Interviewer: The starting design is a 69-residue minibinder against an octanoyltransferase from Myxococcota.

Target: MSSSPADRTASLTWHWLGRAGYRRVLADQLAARERVWAGGDGVLLLCEHPPVITLGRSADRANILAPGGVDIVPIERGGDVTYHGPGQLMIYPIVRLSRGVVDFLERVAVAISDAATALGAPGTAWQRDPAGVWADGAKLAACGIHVARGVSVHGFALDVATPREAWARIKPCGLDAPQVSLATLRGMPISVADVAVEVGPRVVTALSARG

Starting design: MKIIFPEEFLELYDVSDEAKRKLKDEDNPNETFPARDKDGKKVLVYNVVDVKWDGTPIIYVDYIPNEEQ

Here is the predicted structure of the unmutated complex.
């Protein structure tokens, strides 16, 4: 086998972590970013979190309405208050961007939309402003990303079966944008793990494609 | 798109005009540029792009020590 640096391409792998603590997975993301900054391969982390509220750099704590004992984690990403918890698939691509941020978000969002179609929920699409994956005016997947020195952390939160009461805990950034889940769009339940299996390979393919 | 430039967060010197243009560009996130901080110490500056949950990109500038000083 003949190999030279010019003939190698980085390999992106995806990993389903199951239900994993927010602080632990944040540390995993930051460690992966260090490796990518040093020239290593990117990684896609997929998981579901126990209930957590995150505070971005510009968060207004008044937007925490009913925390109910949920862990509150400050993070260095810009943005406001958000919630993660059971029923929400977290999609964390830790990669060096080959092009710009908008192209990156679109590639991941289109992969999510393609997975949704394969799972019986067609009619979703990427929208740049406001950013996210949308179905007829309701947000299926939110994005919140931090890119520094060309490498991403954080990512997308795809609502698979997020309980309605979870949203009552906070006043999310973007105010009153309606939310929708895959379970609702499908008209039947689906597990976060089954969605992850459709999303992971598609996002890897989308981010590995030459642009 | 919102852009937060160095004068609001950092005092940076010797930043080229090309760097100033590219630091505002969300489509060019991989580049770092030489500069000096207010004490004259060499640094590498880069943009940081945050996308808020409402889809608003915020671009600001940060820096790291330049190891080849």
């Amino acid at each position: 086998m003949s190999s030279s640096p010019a003939d190698r391409t980085a390999s992106l792998t995806w990993h389903w972590l199951g239900r994993a603590g927010y602080r632990r997975v944040l540390a995993d993301q930051l460690a992966a970013r260090e490796r990518v900054w040093a020239g290593g391969d990117g990684v896609l982390l997929l998981c579901e979190h126990p209930p957590v509220i995150t505070l971005g750099r510009s968060a207004d704590r008044a937007n925490i309405l009913a925390p109910g004992g949920v862990d509150i984690v400050p993070i260095e990403r810009g943005g406001d208050v958000t919630y993660h918890g059971p029923g929400q698939l977290m999609i964390y691509p830790i990669v060096r961007l080959s092009r710009g941020v908008v192209d990156f978000l679109e590639r991941v969002a289109v992969a999510i939309s393609d997975a949704a179609t394969a799972l019986g929920a067609p009619g979703t699409a990427w929208q740049r402003d406001p950013a996210g994956v949308w179905a007829d005016g309701a947000k299926l997947a939110a994005c919140g990303i931090h890119v520094a020195r060309g490498v991403s952390v954080h990512g997308f939160a795809l609502d698979v079966a997020t309980p309605r009461e979870a949203w009552a805990r906070i006043k999310p950034c973007g105010l009153d944008a309606p939310q929708v889940s895959l379970a609702t769009l499908r008209g039947m339940p689906i597990s976060v793990a089954d969605v992850a299996v459709e999303v992971g390979p598609r996002v890897v393919t989308a981010l590995s494609a030459r642009g | 798109m919102k852009i937060i430039f160095p004068e609001e967060f950092l005092e940076l010197y010797d930043v080229s005009d090309e760097a100033k243009r590219k630091l505002k560009d969300e489509d060019n996130p991989n580049e770092t540029f030489p500069a000096r901080d207010k004490d004259g110490k060499k640094v590498l500056v880069y943009n940081v792009v945050d996308v808020k949950w409402d889809g608003t990109p915020i671009i600001y500038v940060d820096y790291i020590p330049n190891e080849e000083q």

How does it sit?

Designer: The structures are computed rather than measured, so every effect on binding is a prediction. The binder's second strand pairs with a target strand, V49 and V51 making backbone hydrogen bonds to target V147 and I145. Just beyond, binder W53 rests against target T82, H84 and A142 to G144, while the binder loop carrying D27, P29 and N30 meets target R96, L97 and G100.

Interviewer: Does V to H at position 49 make it bind better?

Designer: No, predicted binding is far worse. Valine lies against target V101 within the strand pairing, and with histidine the binder has no reliable placement. A larger, polar ring probably fits poorly there.

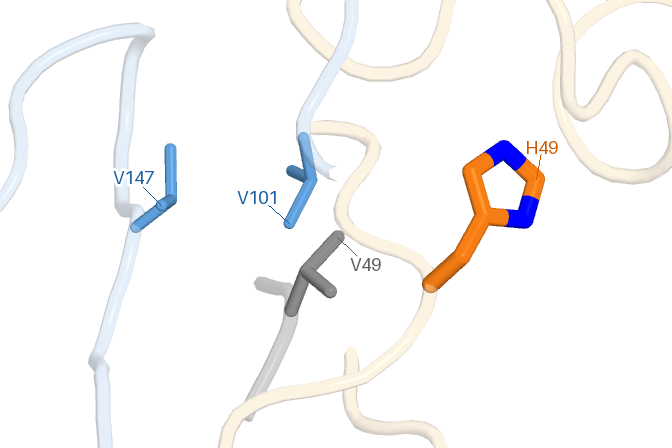
V to H at position 49 overlaid on the earlier pose, with the old side chain gray, the new one orange and target V101 and V147 blue. Here and below, any dashes link polar atoms that lie close in one sampled model; only those that persist from model to model count as bonds in the text.

Interviewer: Does P to V at position 29 lose affinity?

Designer: No, it gains predicted affinity and becomes the working design. Proline touches target L97, whereas valine contacts V147 and G150 and keeps the backbone bond to G150. Its branched hydrocarbon may fill this patch better.

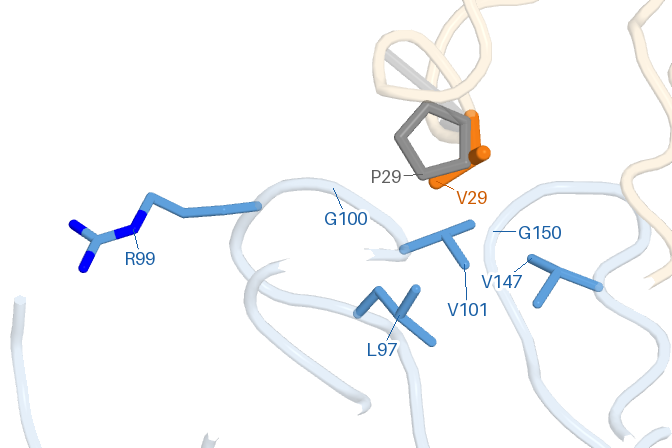
P to V at position 29, near target L97, V147 and G150.

Interviewer: Good or bad for binding: K to L at position 42 with N to V at position 47?

Designer: Bad, by prediction. Position 42 makes no lasting target contact either way, and 47 only grazes target V147 and R149, losing a faint touch on A148. These contacts explain little.

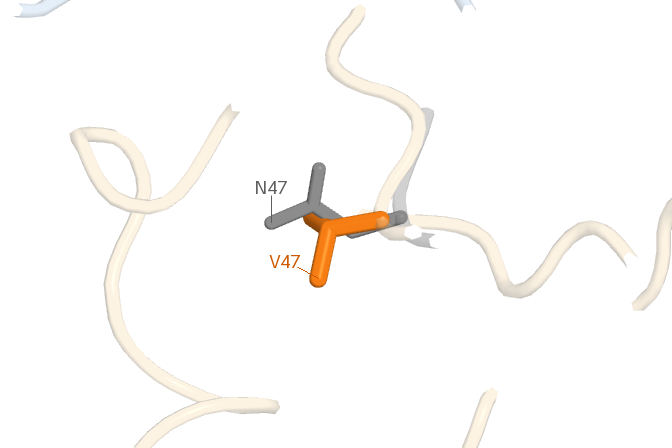
N to V at position 47, with no target residue close enough to draw.

Interviewer: Would V to W at position 49, D to H at 50 and G to L at 55 strengthen the grip?

Designer: No, the modelled grip is far weaker, with no dependable bound arrangement. Tryptophan may crowd target V101, histidine lacks the negative charge binder D50 offers target R57, and leucine adds bulk near target A131. Any could be responsible.

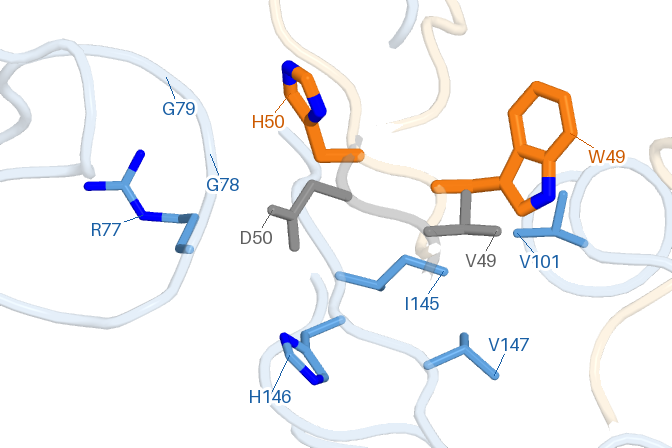
D to H at position 50 and V to W at 49, near target R77, V101 and H146.

Interviewer: Tell me whether N to S at position 47 improves affinity.

Designer: No, predicted affinity drops. Like valine, serine skims target V147 and R149 but misses A148. This step isolates a preference for asparagine, though such light contacts leave the reason unclear.

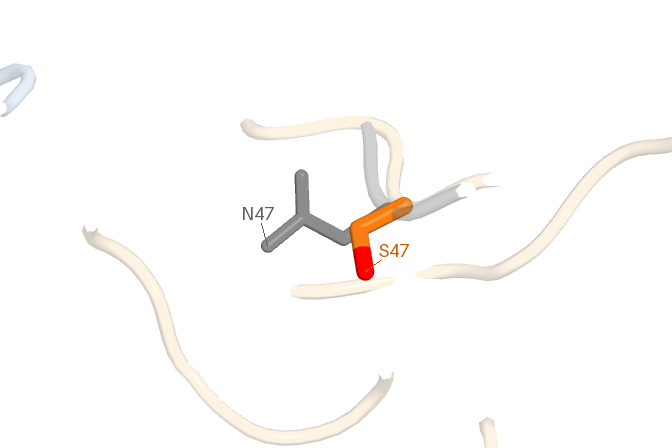
N to S at position 47, with no target residue near enough to show.

Interviewer: Do V to T at position 29 and G to A at 55 improve binding?

Designer: No, computed binding is far worse, and the binder's placement is uncertain. Threonine brings a hydroxyl where valine meets the nonpolar target V147, while alanine may restrict the backbone near target A131. Their effects can't be separated.

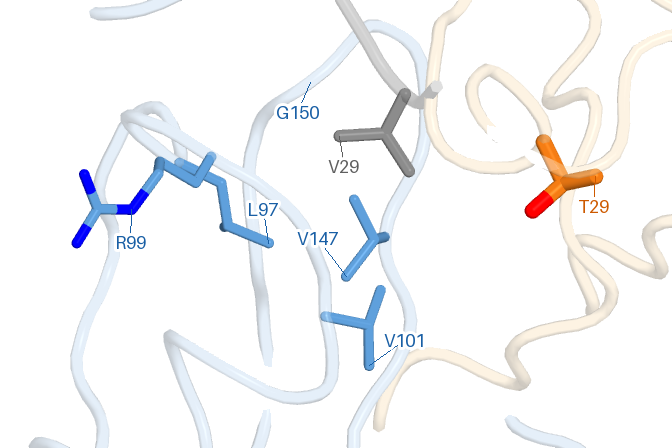
V to T at position 29 overlaid on the earlier pose, near target L97, V147 and G150.

Interviewer: Does T to M at position 32 cost affinity?

Designer: No, predicted affinity rises, and the change joins the working design. Threonine has no consistent target contact, while the longer methionine just reaches target R149. That touch alone hardly explains the gain.

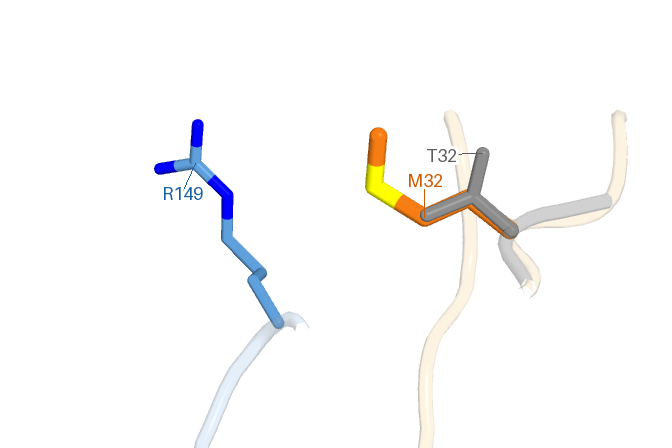
T to M at position 32, beside target R149.

Interviewer: Good or bad: D to K at position 27 with D to W at 54?

Designer: Good, by prediction, so both carry forward. Binder K27 stays against target G100 but gives up aspartate's hydrogen bond to V101, and binder E26 now bonds to the backbone of target V101 and V102. Position 54 trades a backbone bond with target A131 for packing against T82, P172 and C173. Binder D50 loses its bond to target G78, and binder Y60 its packing on target R57. Neither change can take sole credit.

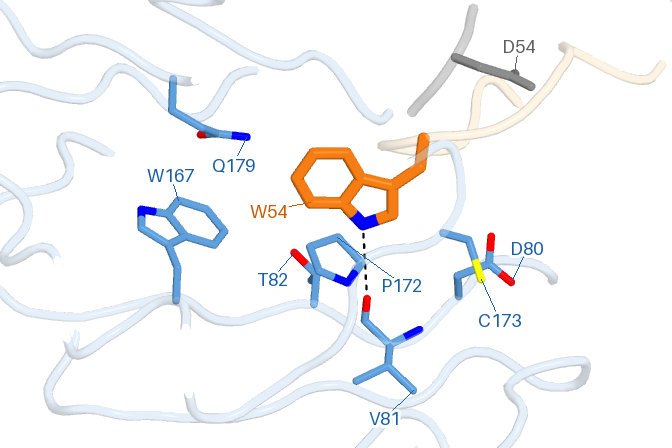
D to W at position 54, near target T82, P172 and C173.

Interviewer: Would E to W at position 26 tighten the grip?

Designer: No, the expected grip is far weaker, and no clear binding mode emerges. Glutamate can accept hydrogen bonds from the backbone of target V101 and V102, a role the bulky indole presumably can't fill.

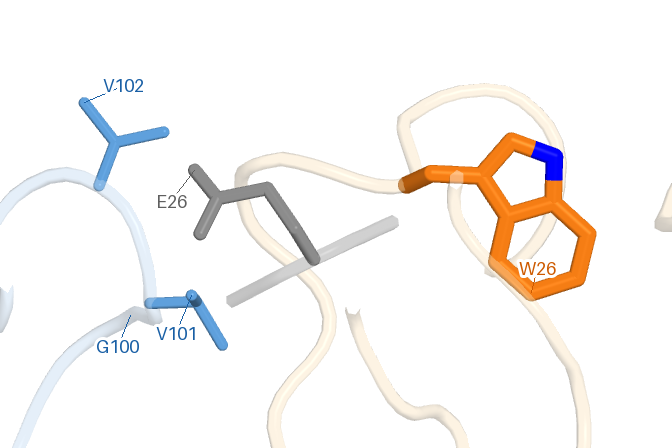
E to W at position 26 overlaid on the earlier pose, near target G100, V101 and V102.

Interviewer: Does affinity improve with E to Y at position 26 and Y to R at 46?

Designer: No, predicted affinity falls sharply, leaving no trustworthy pose. The glutamate is again removed, and arginine puts a positive charge where binder Y46 lies against target R149. Both could hurt.

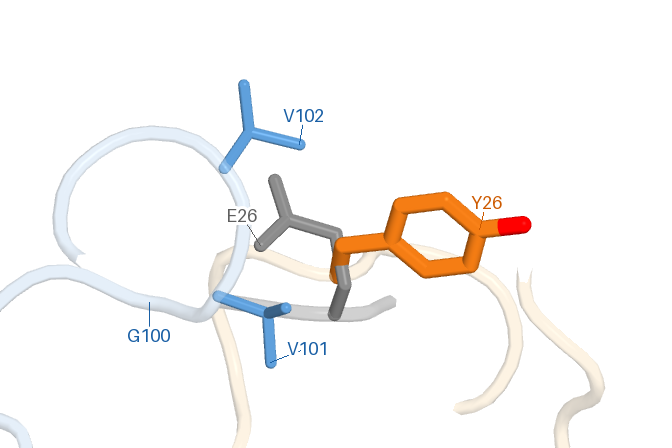
E to Y at position 26, near target G100, V101 and V102.

Interviewer: Do K to L at position 20 and D to E at 50 make it bind better?

Designer: No, modelled binding is far worse. Position 20 stays off the interface. Binder D50's salt bridge, here with target R77, gives way to a glutamate hydrogen bond with target H146. Binder M1 also leaves target L105, while binder W54 gains target L175. The longer acid may fit badly, though an effect of L20 on the binder's helix remains possible.

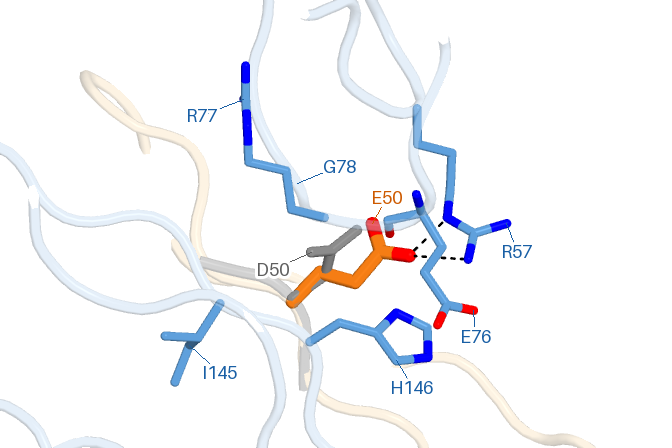
D to E at position 50, near target R57, R77 and H146.

Interviewer: Does K to T at position 27 lose affinity?

Designer: Yes, the predicted loss is large. Lysine rests on target G100, and the threonine variant finds no settled position. Since aspartate also permits that contact, I suspect threonine's branching near the backbone more than the lost charge.

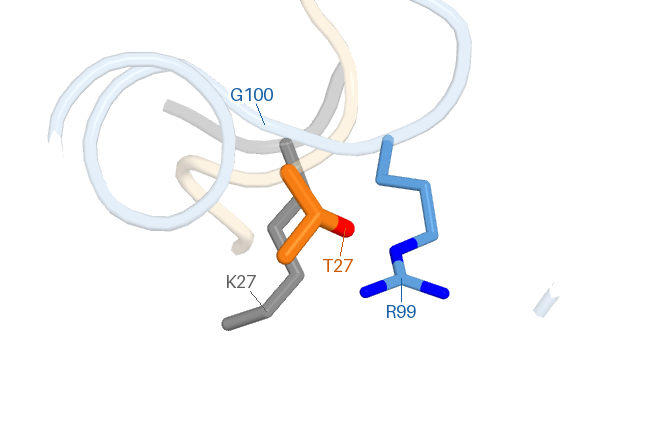
K to T at position 27, beside target R99 and G100.

Interviewer: Good or bad for binding: V to N at position 49?

Designer: Very bad, by prediction, with no convincing docked structure. Asparagine is close to valine in size, which suggests that the contact with target V101 needs a nonpolar, strand-favoring residue as well as a compact one.

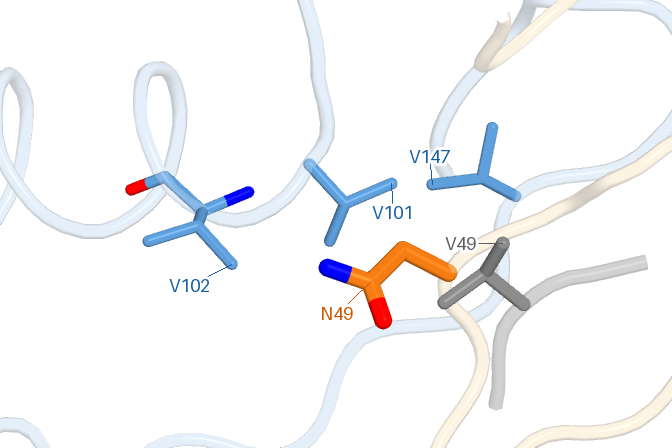
V to N at position 49 overlaid on the earlier pose, near target V101, V102 and V147.

Interviewer: Would V to P at position 29, N to S at 47 and K to D at 52 strengthen the grip?

Designer: No, the computed grip weakens greatly. Proline keeps the bond to target G150 but shifts from V147 toward R99, G100 and V101. Serine remains peripheral, and aspartate only brushes target G78 and G79, where lysine packs. Binder W53 loses target H84 and G144 while gaining C173. Earlier steps disfavor both proline and serine, so position 52's share is unknown.

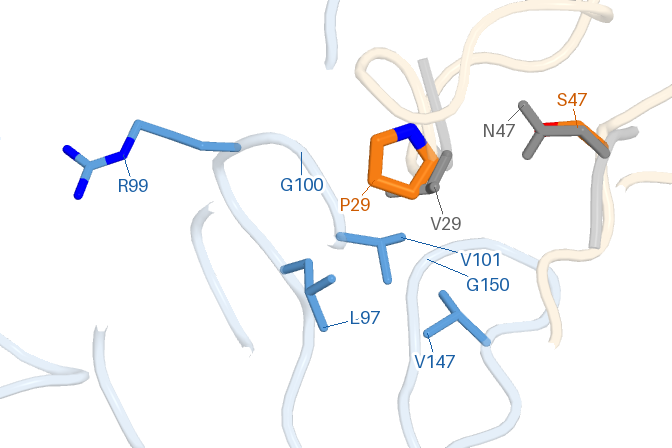
V to P at position 29 and N to S at 47, with target L97, V101, V147 and G150.

Interviewer: Tell me whether M to N at position 1, V to I at 51 and W to Y at 53 improve affinity.

Designer: No, predicted affinity drops steeply, and the complex is poorly defined. Binder M1 lies against target L105, W126 and R128, binder V51 against target L105 and I145, and binder W53 across a broad strand surface. A polar replacement, an extra carbon and a smaller ring could each spoil that packing.

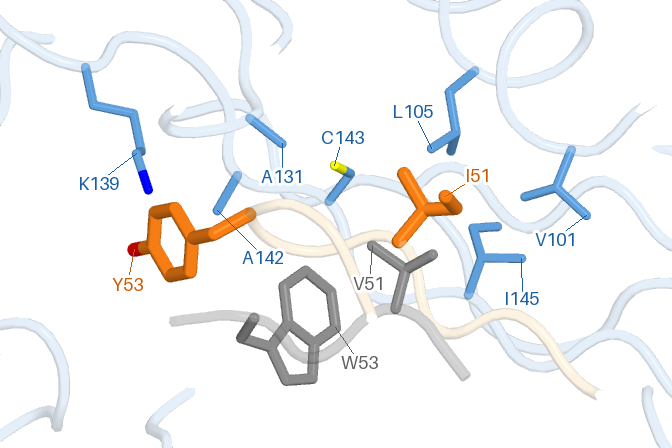
W to Y at position 53 and V to I at 51 overlaid on the earlier pose, near target L105, A142 and I145.

Interviewer: Do W to D at position 54, P to L at 57 and Y to S at 63 make it bind better?

Designer: Yes, predicted binding goes up, and all three enter the working design. Position 54 exchanges target T82, P172 and C173 for L175, leucine newly grazes target V101 and V102, and position 63 still has no lasting contact. Binder D50 regains its bond to target G78, while binder W53 picks up target R77 and a backbone bond to K139 but loses F156. Removing proline may help the binder's third strand, but no change is isolated.

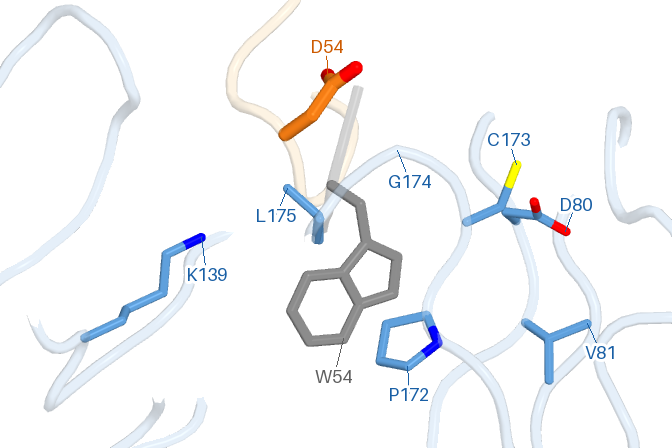
W to D at position 54, near target P172, C173 and L175.

Interviewer: Which design ranks highest overall?

Designer: That one, predicted to bind far better than the start, with a confidently modelled interface. It differs by K27, V29, M32, L57 and S63.

Final design: MKIIFPEEFLELYDVSDEAKRKLKDEKNVNEMFPARDKDGKKVLVYNVVDVKWDGTLIIYVDSIPNEEQ

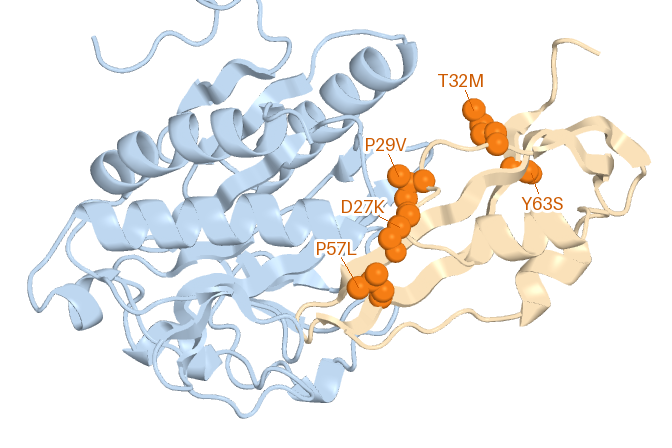
The final complex, with the target pale blue, the binder pale orange and side chains that differ from the start as orange spheres.

Interviewer: What does this target want from a binder?

Designer: The predictions favor a paired strand with compact, nonpolar residues at binder positions 49 and 51, facing target V101 and L105. Alongside go a short acid at 50 for target R57 and R77, lysine at 52, a broad tryptophan at 53 and tyrosine at 46, though of these positions only 49 is changed alone. In the binder's loop, they favor glutamate at 26 for the target backbone, lysine over threonine at 27, valine at 29 and methionine at 32. Asparagine is preferred at 47, and 54 needn't be bulky. They argue against polar or large residues at 49, aromatics at 26, and assuming that a lightly contacting position is free to change.